The target is a bacterial EcsC family protein.

Target sequence: MQNNTDLDQGKMLQVLNWGYGKALNGVAGMSSASEIAEGYMNGNGTTLDKANSLVRWQCAKAGTSGFVSNLGGLMTMPVGIPANIASVIYVQIRMVVAIAHMGGYDIQDDRVRTLVYVCLVGNNAQQILKQAGVTLGRKVAQRAVNKISGRALIELNKKVGFRLATKFGERGIVNFGKAVPLAGGLVGGSFDYVTTKGVGKAATMIFIE

Starting minibinder sequence: SLKKVDDFFKKLNKTMFLAINYLEPKFGGSKEGEKIFDIIEKVYFYLLKKAFKVFIKVYFKELFDKLKNR

Predicted starting complex, target first:
């Protein structure tokens, strides 16, 4: 019935874990995060140049995915969240996991997974890390990630879950396009494009430098 | 009509999404791919601007006609 406003921290973390699993394992017709990353790593240029190109292509996907329910036809969508919002979450997670892979990080590591979720906060990612007492050096390497304490990891997951539930709750308000479909679609797509760009920047800063 | 404009906008975005998915494995990360993306992006935003202009024109025309017929 009504429902975009019903996201909470726990449900958000469930959706994030769903998206991470789909990004790692891939789905029929859609590349996994590591497959995308490997495609971009072939060729000349710096790793940062390649990551920036990857972000550009994903922003277009995120900005247009709100009009397309094709992802629902390619994978089982999580219950209790609109399919277009779940699709954007999937595209953003896959992008960040691909960037982490390009940076040499172990994308199977639970600490890396939490950092991926922190990147989804976007421009405030660094603030979330500070609030959880996590200090990463300018060179974020797997060694530095391994030093994140279990308590800090739990705190990061809680803060991220809350912040993303708020963020995508706001996205649900923007997605009331039933009353004015074109205007709602344009606003939702623009929101998804801009937020994906911010997420990509956070990911390159954290994982690529 | 507004419905026709909405249907065109949905079709445009679906086409863009599918085109990006088709082209990315072939061209993503390459210099050629960035040039192709620049062209596609220009065409997409051109068509998007035209669709939005038509939408605005039709919307205000229908609103104006309602005011005349009250």
């Amino acid at each position: 019935m009504q429902n975009n406003t019903d996201l909470d921290q726990g449900k958000m973390l469930q959706v994030l874990n769903w998206g991470y699993g789909k990004a790692l394992n891939g789905v029929a017709g859609m590349s996994s995060a590591s497959e995308i990353a490997e495609g971009y790593m072939n060729g000349n240029g710096t790793t940062l140049d390649k990551a920036n190109s990857l972000v550009r292509w994903q922003c277009a996907k995120a900005g247009t995915s709100g009009f397309v329910s094709n992802l629902g036809g390619l994978m089982t969508m999580p219950v209790g969240i609109p399919a277009n919002i779940a699709s954007v979450i999937y595209v953003q997670i896959r992008m960040v996991v691909a960037i982490a892979h390009m940076g040499g990080y172990d994308i199977q590591d639970d600490r890396v997974r939490t950092l991926v979720y922190v990147c989804l906060v976007g421009n405030n990612a660094q603030q979330i890390l500070k609030q959880a007492g996590v200090t990463l050096g300018r060179k974020v390497a797997q060694r530095a990630v391994n030093k994140i304490s279990g308590r800090a990891l739990i705190e990061l997951n809680k803060k991220v879950g809350f912040r993303l539930a708020t963020k995508f709750g706001e996205r649900g308000i923007v997605n009331f396009g039933k009353a004015v479909p074109l205007a709602g679609g344009l606003v939702g797509g623009s929101f998804d494009y801009v937020t994906t760009k911010g997420v990509g920047k956070a990911a390159t800063m954290i994982f690529i430098e | 009509s507004l419905k026709k404009v909405d249907d065109f906008f949905k079709k445009l975005n679906k086409t863009m999404f599918l085109a990006i998915n088709y082209l990315e494995p072939k061209f993503g990360g390459s210099k050629e791919g960035e040039k192709i993306f620049d062209i596609i992006e220009k065409v997409y935003f051109y068509l998007l601007k035209k669709a939005f202009k038509v939408f605005i024109k039709v919307y205000f025309k229908e609103l104006f006609d309602k005011l005349k017929n009250r």

All structures here are computed, and every statement about binding is a prediction from a modelled interface, not a measurement.

## Position 23

The binder's Leu23, in helix 1, rests against target Trp57. What does changing leucine 23 to phenylalanine do?

It is predicted to diminish binding. Phe23 still meets Trp57, but its bulk may shift the helix: binder Phe17 leaves target Lys61, and binder Asn13 bonds to target Ser65. The parent sequence, the best so far, changes only when a mutant improves on it.

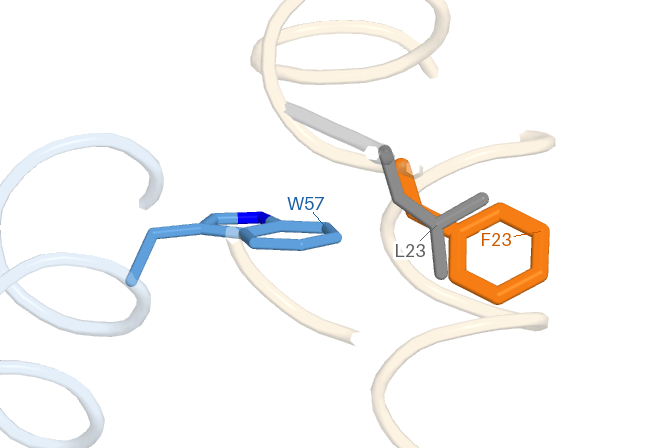
Leucine 23 to phenylalanine beside target Trp57, with the old side chain gray, the new one orange and target residues blue. Only one of the repeated predictions is pictured each time, with dashes for its possible hydrogen bonds; the text counts only contacts that most of the models share.

## Position 17

Phe17, in binder helix 1, touches target Lys61, Thr64, Ser65, Val68 and Leu71. How does phenylalanine 17 to methionine fare?

Predicted binding is about the same. Met17 keeps only the Val68 contact, so the contacts do not explain this tolerance.

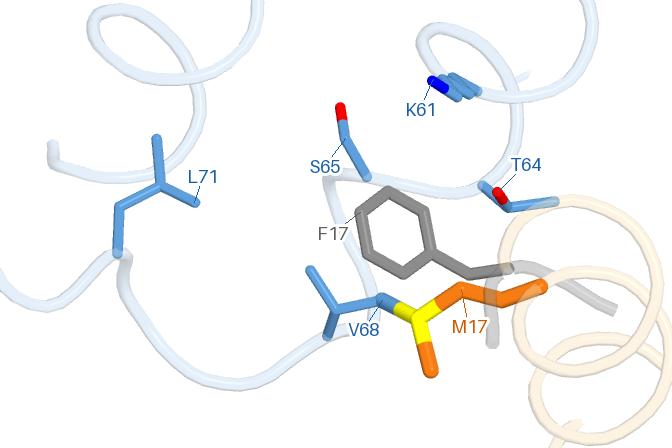
Phenylalanine 17 to methionine among target Lys61, Thr64, Ser65, Val68 and Leu71.

## Position 13

A turn earlier, binder Asn13 lies against target Thr64 and Phe67. What follows from asparagine 13 to glutamate?

The modelled interaction gets weaker. Glu13 hydrogen-bonds to target Ser65 instead, and binder Phe17 loses target Lys61. The new bonds may not repay the lost packing and the cost of partly burying a charge.

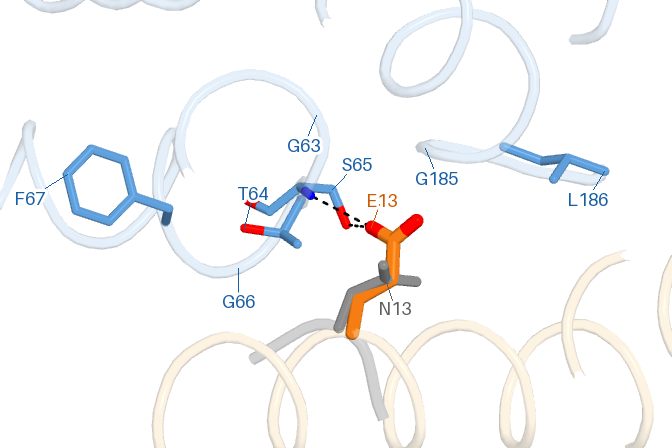
Asparagine 13 to glutamate near target Thr64, Ser65 and Phe67.

## Position 34

In binder helix 2, Glu34 hydrogen-bonds to target Ser53 and Trp57 and forms a salt bridge with Arg56. What about glutamate 34 to histidine?

This substitution is predicted to diminish binding. His34 touches Ser53 and hydrogen-bonds to Arg56, but a mostly neutral ring probably complements the arginine less well than an acid does.

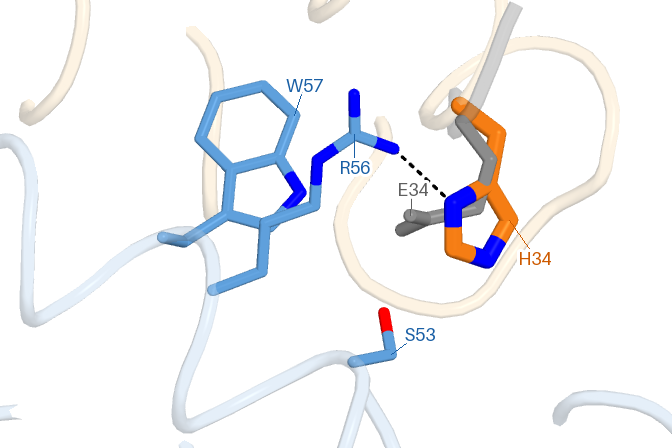
Glutamate 34 to histidine with target Ser53, Arg56 and Trp57.

## Position 24

Glu24, in binder helix 1, lies against target Tyr40 and Trp57, hydrogen-bonds to Tyr40 and Gln58, and pairs with Lys61. What comes of glutamate 24 to tyrosine?

The modelled interaction gets much weaker, and the binder cannot be placed reliably. Tyrosine may be too large for this polar pocket.

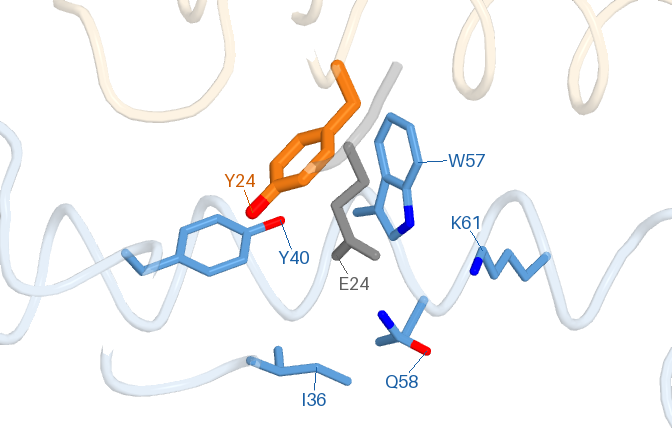
Glutamate 24 to tyrosine among target Tyr40, Trp57, Gln58 and Lys61.

## Position 29

In the binder's loop, the backbone of Gly29 hydrogen-bonds to target Ser53. How does glycine 29 to threonine affect the complex?

It is predicted to diminish binding greatly, leaving no dependable bound arrangement. The loop may need glycine's small size or backbone freedom.

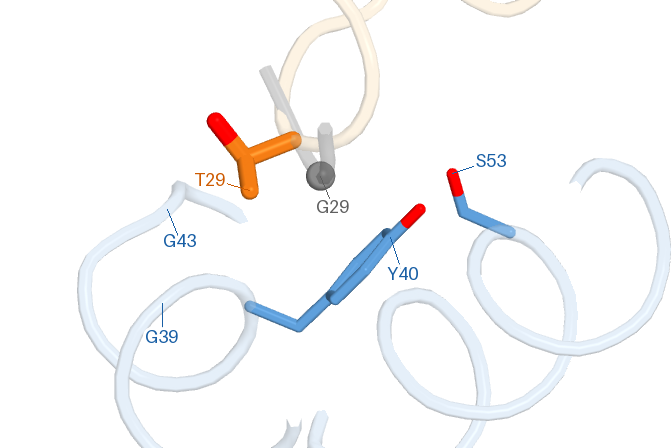
Glycine 29 to threonine near target Gly39, Tyr40, Gly43 and Ser53.

## Position 16

Met16, in binder helix 1, contacts target Thr64. Does changing methionine 16 to valine matter?

The modelled interaction holds roughly steady. Val16 also reaches Thr64, suggesting that a shorter nonpolar side chain suffices.

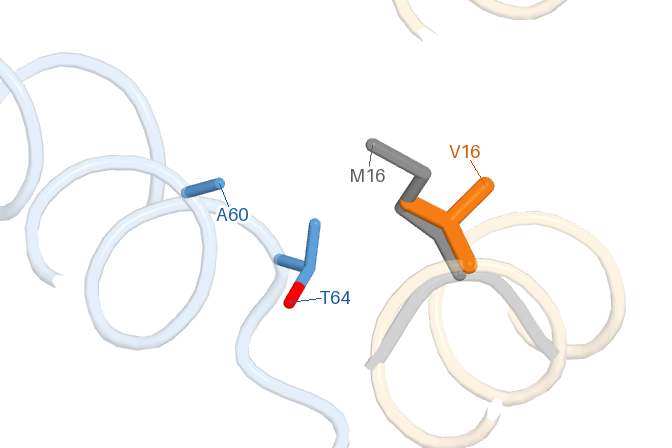
Methionine 16 to valine beside target Ala60 and Thr64.

## Position 33

Gly33, in binder helix 2, only grazes target Trp57. What happens with glycine 33 to methionine?

The modelled interaction weakens. Met33 finds no lasting partner, and the neighboring binder Glu34 loses its hydrogen bond to Trp57. Distant contacts also rearrange, so the added bulk may alter how the binder sits.

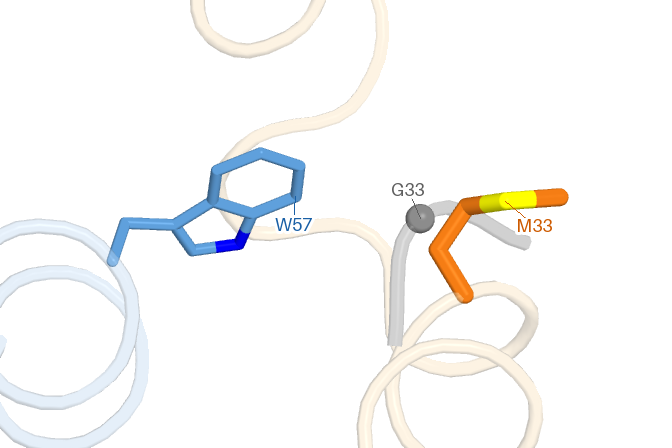
Glycine 33 to methionine beside target Trp57.

## Position 34, threonine

Binder Glu34 links target Ser53, Arg56 and Trp57. How does glutamate 34 to threonine compare?

The change is predicted to diminish binding. Thr34 merely brushes Ser53 and Arg56, and like histidine it lacks the negative charge that seems to suit this site.

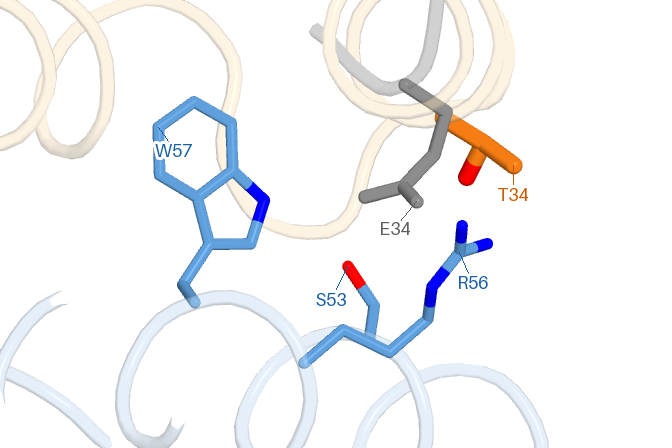
Glutamate 34 to threonine with target Ser53, Arg56 and Trp57.

## Position 24, isoleucine

Besides its polar bonds, binder Glu24 touches the rings of target Tyr40 and Trp57. What does glutamate 24 to isoleucine do?

In the model, the interaction gets far weaker, and no trustworthy placement emerges. A branched hydrocarbon presumably leaves the pocket's polar groups unsatisfied.

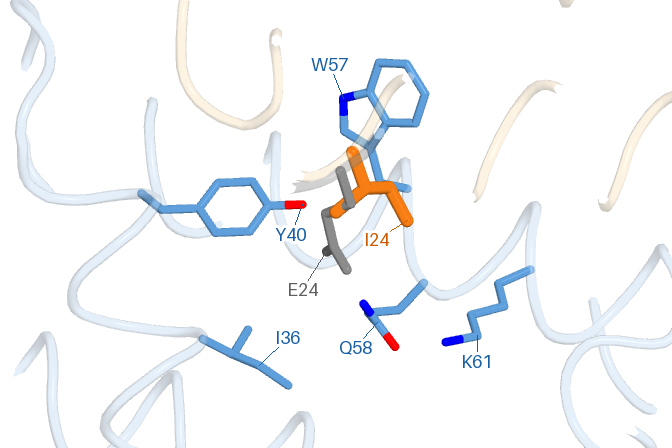
Glutamate 24 to isoleucine among target Tyr40, Trp57, Gln58 and Lys61.

## Position 29, lysine

Binder Gly29 meets target Ser53 through its backbone. What is the effect of glycine 29 to lysine?

It is predicted to diminish binding, though less severely than threonine. The binder's position is again uncertain. The loop may resist side chains generally, especially those that branch near the backbone.

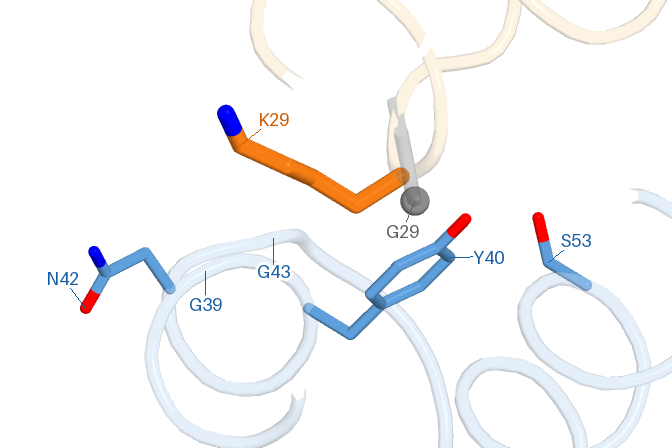
Glycine 29 to lysine near target Tyr40, Asn42, Gly43 and Ser53.

## Position 24, serine

Binder Glu24 makes polar bonds to target Tyr40, Gln58 and Lys61. Where does glutamate 24 to serine lead?

The modelled interaction gets much weaker, with no reliable structure for the complex. Serine is polar, but probably too short to reach these partners.

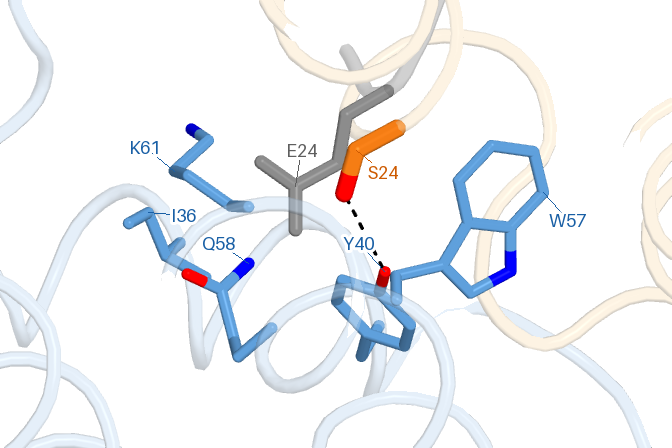
Glutamate 24 to serine among target Tyr40, Trp57, Gln58 and Lys61.

## Position 38

Asp38, in binder helix 2, forms a salt bridge with target Arg56. What does the charge reversal of aspartate 38 to lysine bring?

Predicted binding hardly changes. Lys38 has no stable target partner, and binder Glu41 also loses its bridge to Arg56. These pairings may contribute little, or new contacts, such as binder Lys10 with target Phe67, may compensate.

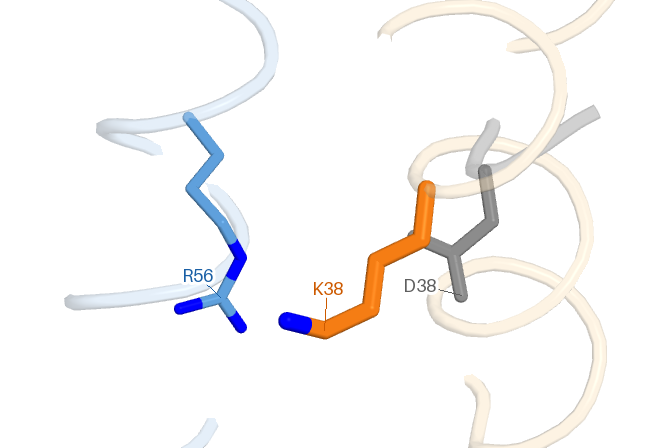
Aspartate 38 to lysine beside target Arg56.

## Position 25

Pro25, late in binder helix 1, makes no consistent contact with the target. How does proline 25 to glutamate fare?

It is predicted to boost binding, and this mutant becomes the parent sequence. Glu25 hydrogen-bonds to the backbone and side chain of target Ser31 and forms a salt bridge with Arg94. Binder Asn21 gains a bond to the backbone of target Gly29, while binder Glu24 and Tyr44 meet target Ile36 and Thr64, respectively. The binder's own Gly29 releases target Ser53. The new polar contacts likely drive the gain, though removing proline may also relax the helix.

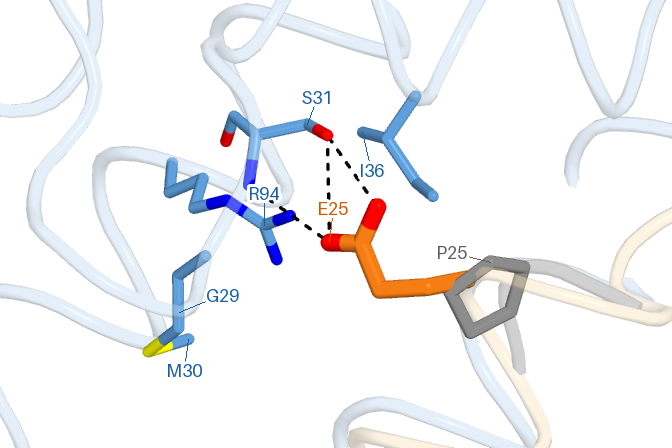
Proline 25 to glutamate near target Met30, Ser31 and Arg94.

## Position 34, aspartate

In the new parent sequence, binder Glu34 bonds to target Ser53 and Arg56. What about glutamate 34 to aspartate?

The modelled interaction is essentially unchanged, so Glu34 stays. Asp34 keeps the Ser53 hydrogen bond without the salt bridge. Negative charge near Arg56 may be enough, even without direct pairing.

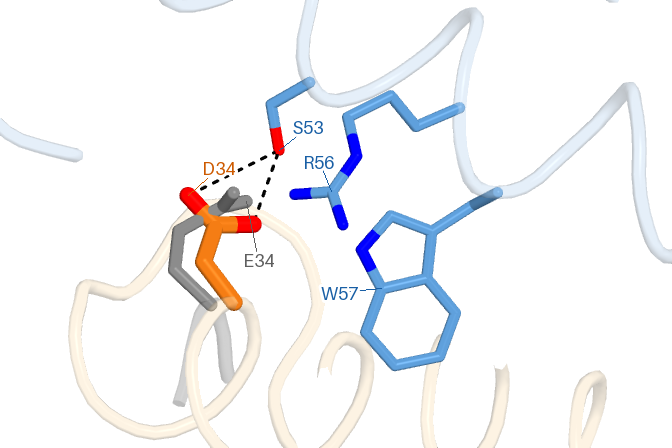
Glutamate 34 to aspartate with target Ser53, Arg56 and Trp57.

## Position 20

Ile20, in binder helix 1, sits against target Trp57, Ala60 and Lys61. Does isoleucine 20 to leucine make a difference?

The modelled interaction gets stronger, and Leu20 joins the parent sequence. It touches the same residues, while binder Glu25 now also rests against target Ser31. Moving the branch farther from the backbone may improve the fit, and leucine generally favors helices.

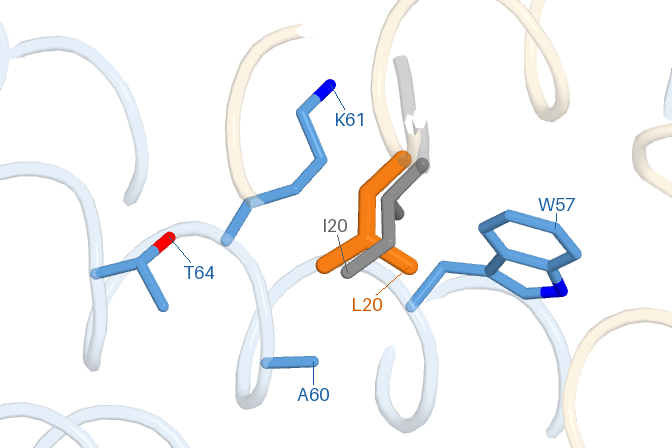
Isoleucine 20 to leucine beside target Trp57, Ala60 and Lys61.

## Position 41

Glu41, in binder helix 2, now only skims target Arg56. What results from glutamate 41 to methionine?

This substitution is predicted to boost binding and is carried forward. Met41 settles against target Ala60, which binder Leu20 and Phe37 also touch. It probably extends that hydrophobic cluster in place of an underused charge.

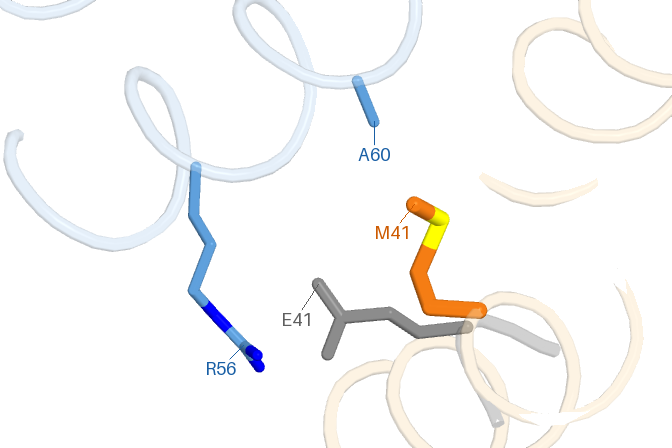
Glutamate 41 to methionine near target Arg56 and Ala60.

## Position 24, histidine

Binder Glu24 now touches target Ile36, Tyr40 and Trp57 and bonds to Tyr40, Gln58 and Lys61. How does glutamate 24 to histidine compare?

Predicted binding stays about level, so the parent sequence keeps Glu24. His24 contacts all the same residues and hydrogen-bonds to Tyr40 and Lys61. Fit and hydrogen bonding thus seem to matter more than charge, although the substitutions already adopted may make this site more forgiving.

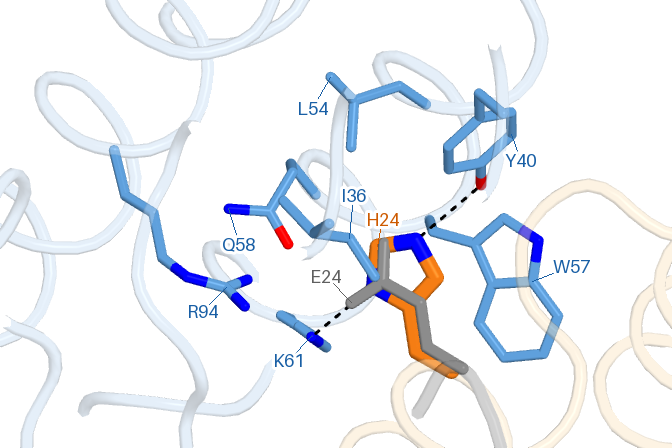
Glutamate 24 to histidine among target Ile36, Tyr40, Trp57, Gln58 and Lys61.

## The resulting design

The best design combines proline 25 to glutamate, isoleucine 20 to leucine and glutamate 41 to methionine. Its interface is modelled with confidence, and its predicted binding is far stronger than that of the start.

Final sequence: SLKKVDDFFKKLNKTMFLALNYLEEKFGGSKEGEKIFDIIMKVYFYLLKKAFKVFIKVYFKELFDKLKNR

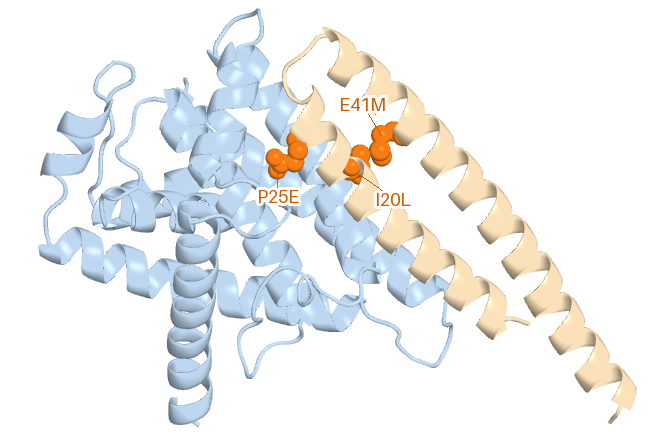
The whole final complex, with the target pale blue, the binder pale orange and side chains that differ from the start as orange spheres.

## What this target wants

The predictions favor nonpolar cover over target Trp57 and Ala60, supplied by binder Leu20, Leu23, Phe37 and Met41. Around it, they favor a medium-sized hydrogen-bonding residue at binder position 24, either glutamate or histidine; glutamate at 25, facing target Ser31 and Arg94; and an acid at 34, near target Ser53 and Arg56. Binder Phe9, Phe52 and Phe55 cover another patch around target Leu182 and Leu186, though no mutant tests them.

Binder positions 16, 17 and 38 tolerate the substitutions tried. The predictions argue most strongly against tyrosine, isoleucine or serine at 24 and threonine at 29. They also disfavor lysine at 29, methionine at 33, histidine or threonine at 34, phenylalanine at 23 and glutamate at 13.